A tyrosine on the face of a helix lay at the centre of the site, ringed by residues from all three CDR loops of a nanobody (VHH). The target was a DUF433 domain-containing protein from Cyanophyceae.

Target sequence: MQTIVDISTLITQTHGICGGRPRIAGTRTTVQTIAVDFNAGMKPEEIIQQRPHLDLAKVYAALAYYYSNKELIDLEITNYYQDFAHLEASYANR

Starting nanobody: QVQLQESGGGLVQPGGSLRLSCSASGSTSSIHIMGWYRQALGKQRELVANILNGGTTKYIDSVKGRFTISRDNAKNMVYLQMNSLKPEDTAVYFCNAIVRLGRDWDDVAAYWGQGTQVTVSS

Co-folded model of the target and the binder:
Amino acid sequence: MQTIVDISTLITQTHGICGGRPRIAGTRTTVQTIAVDFNAGMKPEEIIQQRPHLDLAKVYAALAYYYSNKELIDLEITNYYQDFAHLEASYANR
Amino acid sequence: QVQLQESGGGLVQPGGSLRLSCSASGSTSSIHIMGWYRQALGKQRELVANILNGGTTKYIDSVKGRFTISRDNAKNMVYLQMNSLKPEDTAVYFCNAIVRLGRDWDDVAAYWGQGTQVTVSS
């Protein structure tokens, strides 16, 4: 018989793992990765098809974490993509 | 994989308005963020505005309140409504898309349009 899972344990942050970014516990799958998949139109059921080490509980926990911290997480994603684009533009000018 | 085409640039007087459009084609389902950058003569390309698939926007301070980025995912279009234009806004404006390559949110490539000239002059 399985015990009741405390959902607060499904998302963790650890200094030195994934840059300290929030991730699904026991994995290197960040909340950002799940958020980007979901915002691209993937349903949680499709996400676990692509990521068989996850289950629906873990994906929904990541999405709940994302929506509870949406402004911060979206800013981090946007800043990363902006920096990436800027760096690529610099190489094209060389 | 992704091709971007800008339109809507031109010559406008200070205080005027322009609306830039960017059409995306190809593997558009893998685009995570679209944005507008600009490059004035003799300067480096700089961000103007970004918009994520989820609708979150970011603007540089100098355009806040004057420019509005929006997207129409059904048409694969991104727009930049530019109001209260100033001579300092004169630049070539480039559409940008960040496209997913792999499993992680940060495994990406950037694609650029050819640019459209915006000139704000009396």

All structures and outcomes here came from a structure prediction model, and real binding may differ. Residues are numbered sequentially along each chain, without an antibody numbering scheme.

That central residue, target Tyr81, touched binder His32, Ile33, Leu52, Ile98, Trp105 and Val108 in the starting complex. Around this largely nonpolar patch, CDR2 made hydrogen bonds to target Lys70, Asp74, Asn79 and Gln82, while CDR3 reached across to target Asp37 and Arg51. The nanobody's framework rested farther along the helix, on target Ala85 and Ala89. Each variant carried one replacement in the incumbent, the best design up to that point.

Leu52Phe, in CDR2, rendered the binder far less potent in predicted binding. The leucine had rested against target Asp74 and Tyr81, whereas the phenylalanine variant could not be placed on the target with confidence. A larger, stiffer side chain may have suited this spot poorly, but there were no reliable new contacts to inspect. The starting design remained the incumbent.

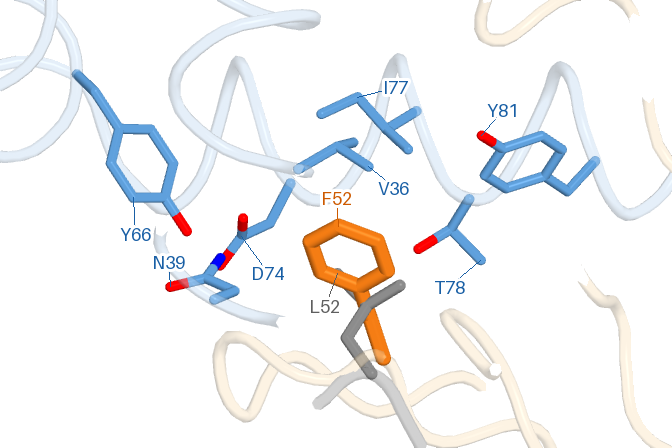
Leu52Phe is shown with the old side chain in gray, the new one in orange and target residues, including Asp74, Ile77, Thr78 and Tyr81, in blue. Each close-up shows one of several predicted models, with close polar atoms joined by dashes; the text goes by what most predictions agree on, which may be fewer bonds.

Versus the incumbent, the Ser30Lys variant was predicted to bind about equally well. Neither the serine nor the lysine at this CDR1 position held a lasting contact with the target, so the added length and positive charge apparently found no partner. The serine was kept.

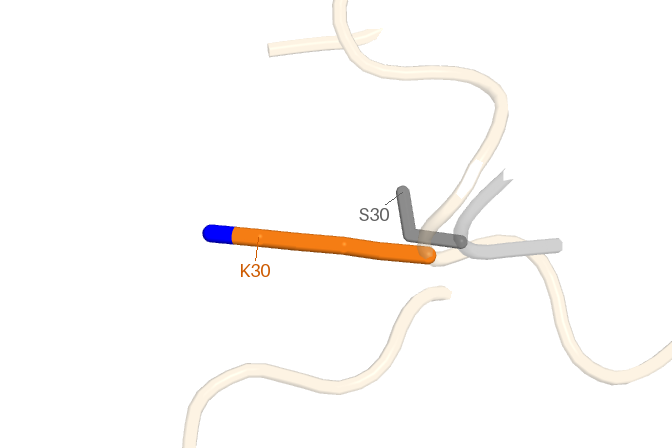
Ser30Lys is shown with no target residue near enough to draw.

When Thr56Asn was made in CDR2, modelled binding was far poorer. The threonine had formed hydrogen bonds to target Lys70 and Asp74 and had also leaned against the aspartate. Asparagine can likewise donate and accept hydrogen bonds, but the model found no dependable arrangement for this complex, and the size of the loss went unexplained. The replacement was dropped.

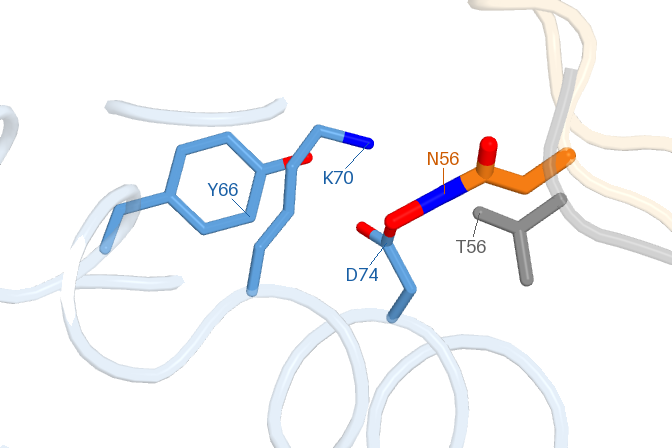
Thr56Asn is shown beside target Tyr66, Lys70 and Asp74.

With Arg103Pro in place, the binder appeared in the prediction to underperform the incumbent by a wide margin. This CDR3 arginine had sat close to the like charge of target Arg51, while its backbone made a hydrogen bond to that same residue. Proline removes the charge, but it also restricts the backbone and has no amide hydrogen, which may have upset the loop. No trustworthy pose emerged, and the arginine stayed.

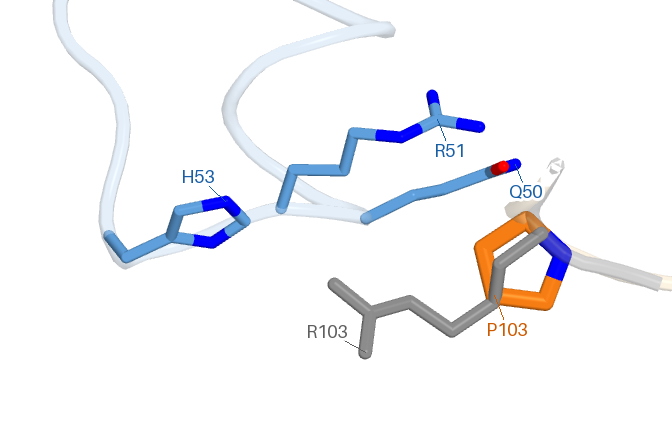
Arg103Pro is shown with target Gln50, Arg51 and His53.

Per the model, Arg100Asn probably impaired recognition of the target. The CDR3 arginine had formed a salt bridge with target Asp37, while the shorter, neutral asparagine kept no stable contact. Binder Arg103 also lost its backbone hydrogen bond to target Arg51, and binder Leu52 traded target Tyr81 for Ile77. Gains elsewhere, including a hydrogen bond from binder Asn53 to the backbone of target Val36, apparently did not make up for the missing charge pair. The variant was set aside.

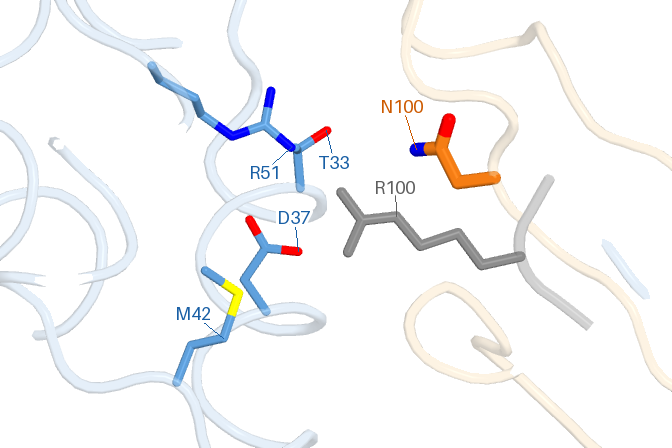
Arg100Asn is shown among target Thr33, Asp37, Met42 and Arg51.

Given Ile33Phe, the variant was expected to surpass the incumbent in binding the target. The CDR1 isoleucine had lain against target Thr78 and Tyr81, and phenylalanine kept both while extending to Gln82. Binder Tyr37 gained a hydrogen bond to the backbone of that glutamine and binder Leu52 reached target Ile77, although binder His32 lost touch with target Tyr81. The broad ring plausibly covered this face of the helix more fully. This variant became the incumbent.

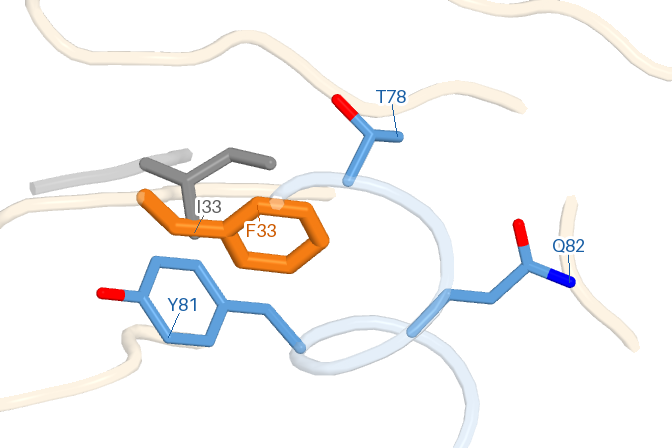
Ile33Phe is shown against target Thr78, Tyr81 and Gln82.

Thr56Asn, now made alongside Phe33, left the binder's predicted potency about where it was. Asparagine reproduced the threonine's hydrogen bonds to target Lys70 and Asp74, as well as its close fit against Asp74. Either small polar side chain could apparently serve this charged pair, and the contrast with the earlier attempt suggested that tolerance depended on the rest of the interface. The incumbent kept Thr56.

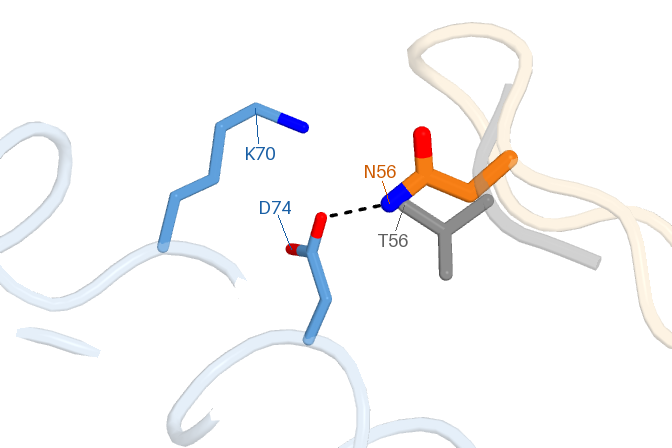
Thr56Asn is shown next to target Lys70 and Asp74.

Compared with the incumbent, the Trp105Phe variant was computed to bind worse. The CDR3 tryptophan had nestled among target Arg21, Gln32, Thr33, Val36, Ile77, Tyr80 and Tyr81, with hydrogen bonds from its backbone to Thr33 and Tyr81. Phenylalanine held on to target Val36, Ile77, Tyr80 and Tyr81 but lost the rest, including the bond to Thr33. The smaller ring probably filled the pocket less completely, and tryptophan was retained.

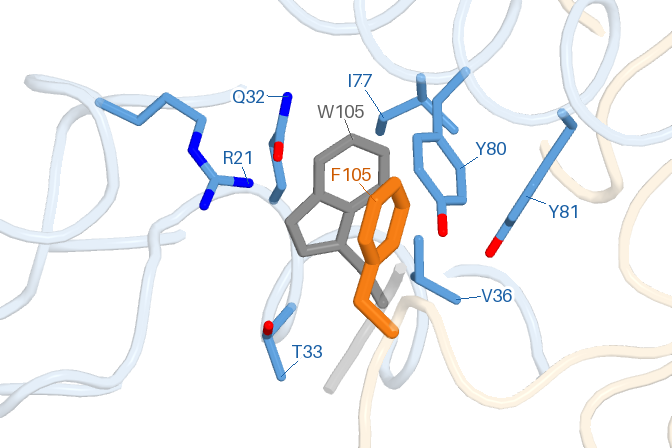
Trp105Phe is shown amid target Arg21, Gln32, Thr33, Val36, Ile77, Tyr80 and Tyr81.

Once Leu101Ile was made, binding to the target was predicted to be better. Neither residue at this CDR3 position touched the target consistently, so the contacts did not explain the gain. Isoleucine branches closer to the backbone and might have steadied the loop beside binder Arg100, though that was conjecture. The Ile33Phe/Leu101Ile design became the incumbent.

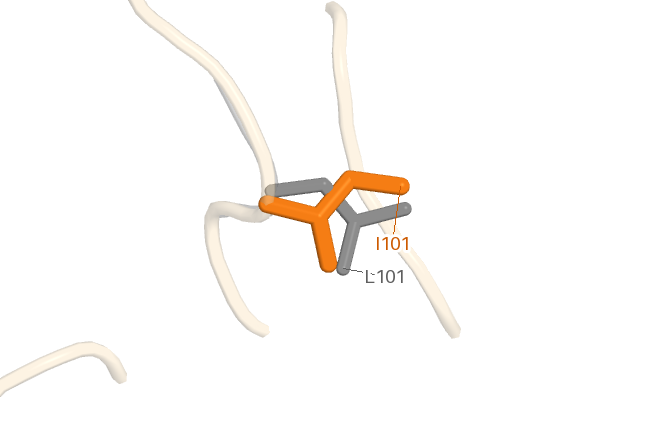
Leu101Ile is shown without target residues, as none lay within drawing range.

With His32Ile in CDR1, the modelled binder appeared to trail the incumbent badly. Histidine had touched target Val36, and isoleucine touched both Val36 and Tyr81. Elsewhere, however, the backbone of binder Trp105 lost its hydrogen bond to target Thr33. Exchanging a flat, polar ring for a branched hydrocarbon may have disturbed the seating of CDR3, even as it added local contact. His32 was kept.

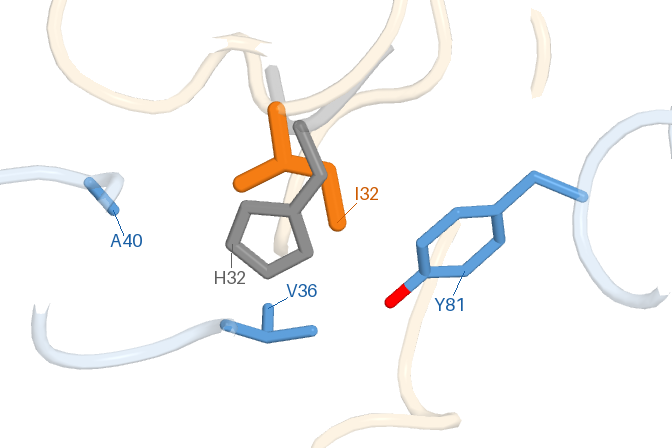
His32Ile is shown near target Val36, Ala40 and Tyr81.

According to the model, Ala109Phe probably weakened recognition of the target severely. The CDR3 alanine had only grazed target Phe84, and the much larger phenylalanine did no more than that. The hydrogen bond between the backbone of binder Trp105 and target Thr33 again disappeared, suggesting that the added bulk unsettled the loop without offering anything in return. The variant was discarded.

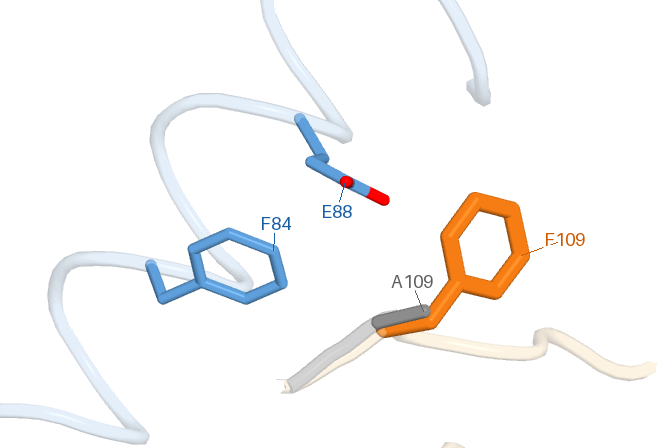
Ala109Phe is shown with target Phe84 and Glu88.

Carrying Lys58Arg, the variant was expected roughly to equal the incumbent in binding. Both side chains at this CDR2 position lay along target Thr78 and formed hydrogen bonds to Asn79 and Gln82. A long hydrogen-bond donor seemed sufficient for these neutral amides, with no evident benefit from arginine's larger head group. The lysine stayed.

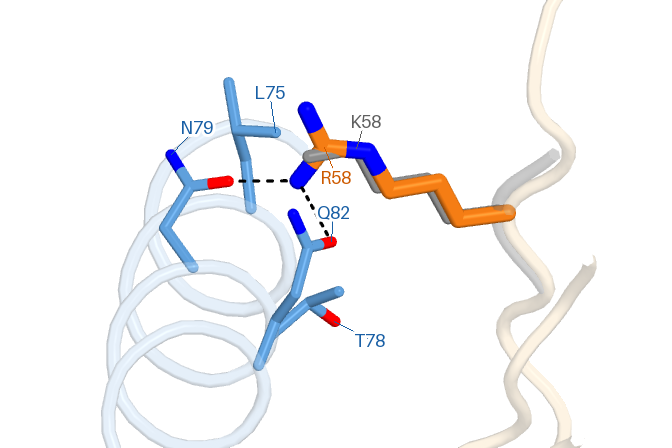
Lys58Arg is shown alongside target Leu75, Thr78, Asn79 and Gln82.

Trp105Phe, repeated with Ile101 present, rendered the binder less potent in the prediction. This time phenylalanine preserved the backbone hydrogen bonds to target Thr33 and Tyr81 and still reached Gln32, but it no longer pressed against target Arg21 or Thr33. That packing was missing from both phenylalanine variants, which pointed to the reach of the indole as tryptophan's likely advantage. The incumbent was unchanged.

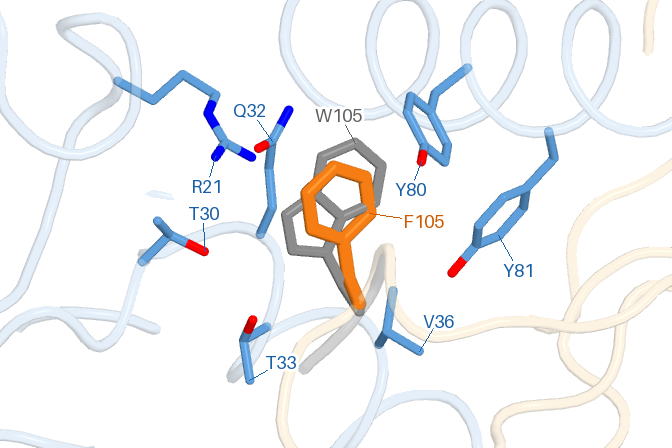
Trp105Phe is shown with nearby target residues including Arg21, Gln32, Thr33, Tyr80 and Tyr81.

Set against the incumbent, the Ser29Tyr variant bound about as well in the model. Neither side chain made a persistent contact from this part of CDR1, and the loss of a contact between binder Asn53 and target Asn39 had no clear cost. Like its neighbour Ser30, the position seemed to lie outside the working interface. The replacement was not carried forward.

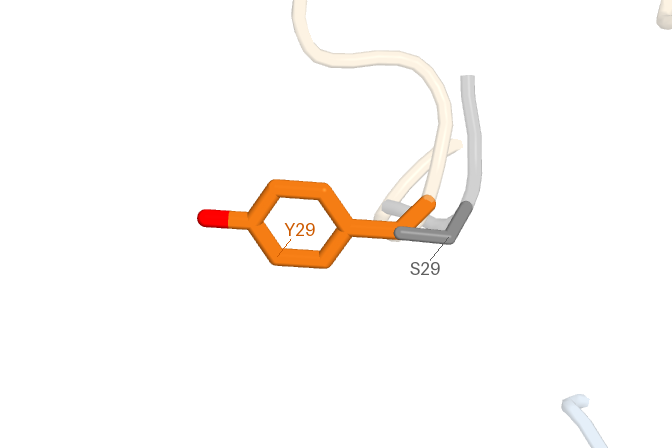
Ser29Tyr is shown with no part of the target close enough to appear.

When Leu52Phe was made in the Ile33Phe/Leu101Ile design, expected binding was poorer. Phenylalanine kept the leucine's contacts with target Asp74, Ile77 and Tyr81 and added Thr78. Around it, binder Thr56 lost its hydrogen bond to target Lys70 and its packing against Asp74, and binder Tyr37 lost its bond to the backbone of target Gln82. New hydrogen bonds ran from the backbone of binder Gly54 to target Lys70 and from binder Gln39 to target Asn93. The ring seemed to fit only by rearranging its surroundings, and leucine was again retained.

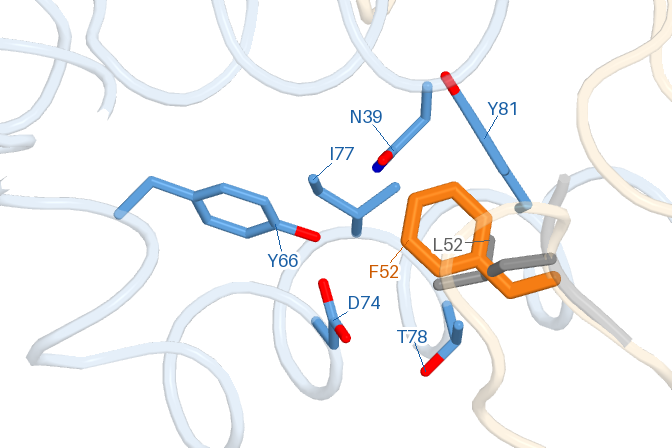
Leu52Phe is shown among target Asn39, Tyr66, Asp74, Ile77, Thr78 and Tyr81.

With Arg100Phe in place, the binder was predicted to underperform the incumbent greatly. The replacement removed a positive charge from the vicinity of target Arg51, but it also removed the salt bridge to target Asp37, and the ring merely brushed target Arg51 and Tyr81. The attraction to the aspartate apparently mattered more than any relief from repulsion. Arg100 stayed in the binder.

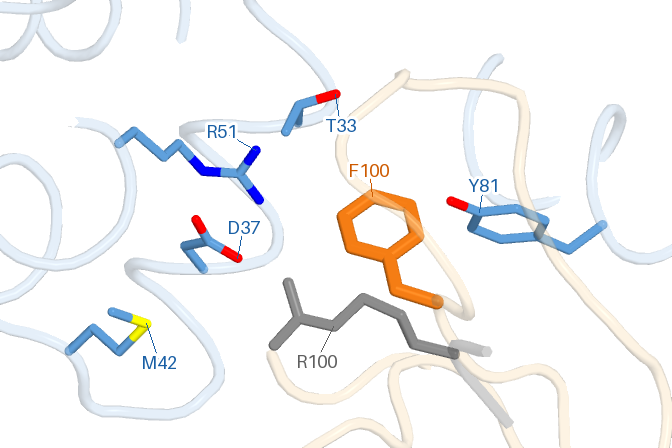
Arg100Phe is shown near target Thr33, Asp37, Met42, Arg51 and Tyr81.

Per the model, Arg100Trp probably caused a large loss in recognition of the target. The indole did settle against target Val36 and Asp37, but it could not pair with the aspartate's charge as arginine had. Asparagine, phenylalanine and tryptophan had all fared worse here despite their different sizes, making the lost salt bridge the simplest shared explanation. The incumbent stood.

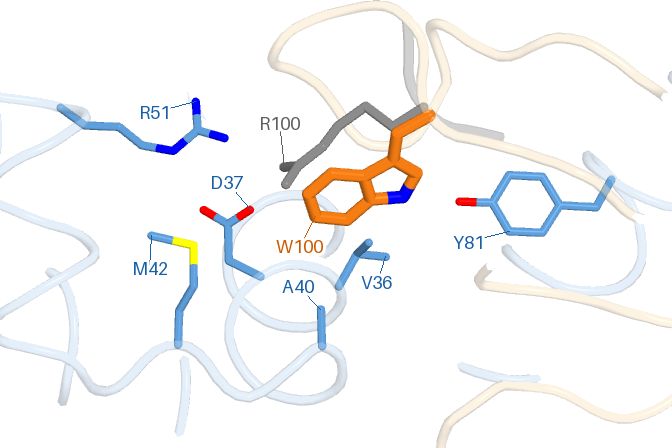
Arg100Trp is shown with surrounding target residues including Val36, Asp37 and Arg51.

Given Asn50Arg, the variant was expected to fall far short of the incumbent in binding. The CDR2 asparagine had formed a hydrogen bond to target Gln82, and arginine did too, but the nanobody shifted on the target. Binder His32 came away from target Val36, binder Phe33 left target Thr78, and binder Tyr37 lost its bond to the backbone of target Gln82. The long side chain probably needed more room than the original arrangement allowed. The asparagine was kept.

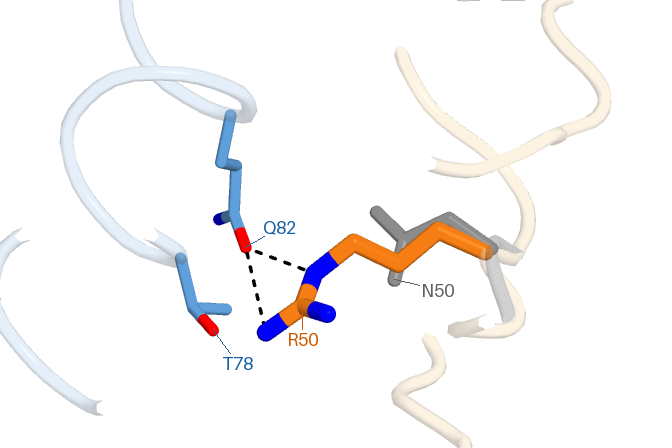
Asn50Arg is shown with target Thr78 and Gln82, the old binder superimposed on the new pose.

Ala109Pro rendered the binder far less potent in computed binding. The alanine had made only glancing contact with target Phe84, yet the proline variant yielded no reliable complex. Since phenylalanine had also done poorly here, the alanine may have mattered more for the shape of CDR3 than for direct contact. The replacement was not adopted.

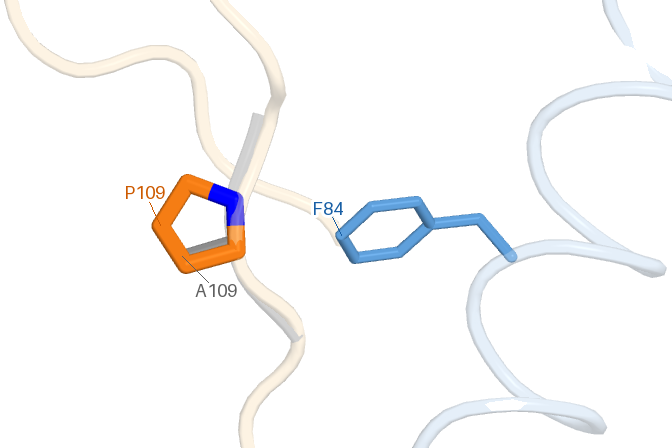
Ala109Pro is shown near target Phe84, with the variant overlaid on the earlier design's pose.

The best design overall was Ile33Phe/Leu101Ile. It was predicted to bind far better than the starting nanobody, and its interface was modelled with moderate confidence.

Final nanobody: QVQLQESGGGLVQPGGSLRLSCSASGSTSSIHFMGWYRQALGKQRELVANILNGGTTKYIDSVKGRFTISRDNAKNMVYLQMNSLKPEDTAVYFCNAIVRIGRDWDDVAAYWGQGTQVTVSS

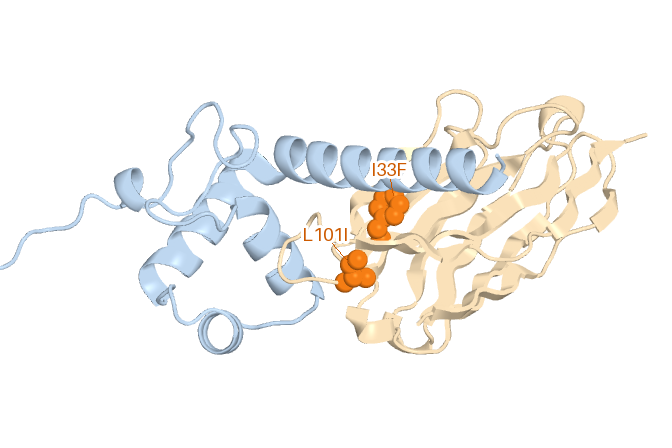
The whole final complex is shown with the target in pale blue, the binder in pale orange and the side chains changed by Ile33Phe/Leu101Ile as orange spheres.

Taken together, the predictions favored a binder that surrounded target Tyr81 with closely fitted nonpolar side chains. On the binder, this meant a phenylalanine at position 33 spanning target Thr78 to Gln82, a leucine at 52, and a tryptophan at 105 large enough to reach target Arg21 and Thr33. Binder Ile98 and Val108, with framework Tyr37 and Trp112, extended the contact along the helix, although they were never varied.

Around that core, the predictions favored a positively charged arginine at binder position 100 to pair with target Asp37, a compact polar residue at 50 facing target Gln82, and a long donor, lysine or arginine, at 58. Binder position 56 suited a small hydrogen-bonding side chain for target Lys70 and Asp74, with threonine the safer choice. Histidine was preferred at binder position 32 and isoleucine at 101, the latter for reasons the contacts did not reveal, while the replacements at 29 and 30 made little difference.

The changes the predictions weighed against were removing the binder's charge at 100, shrinking the ring at 105, adding bulk at 50, 52 or 109, and placing proline at 103 or 109. Extra local contact was no advantage in itself, as His32Ile and Leu52Phe each touched more of the target while predicted binding fell.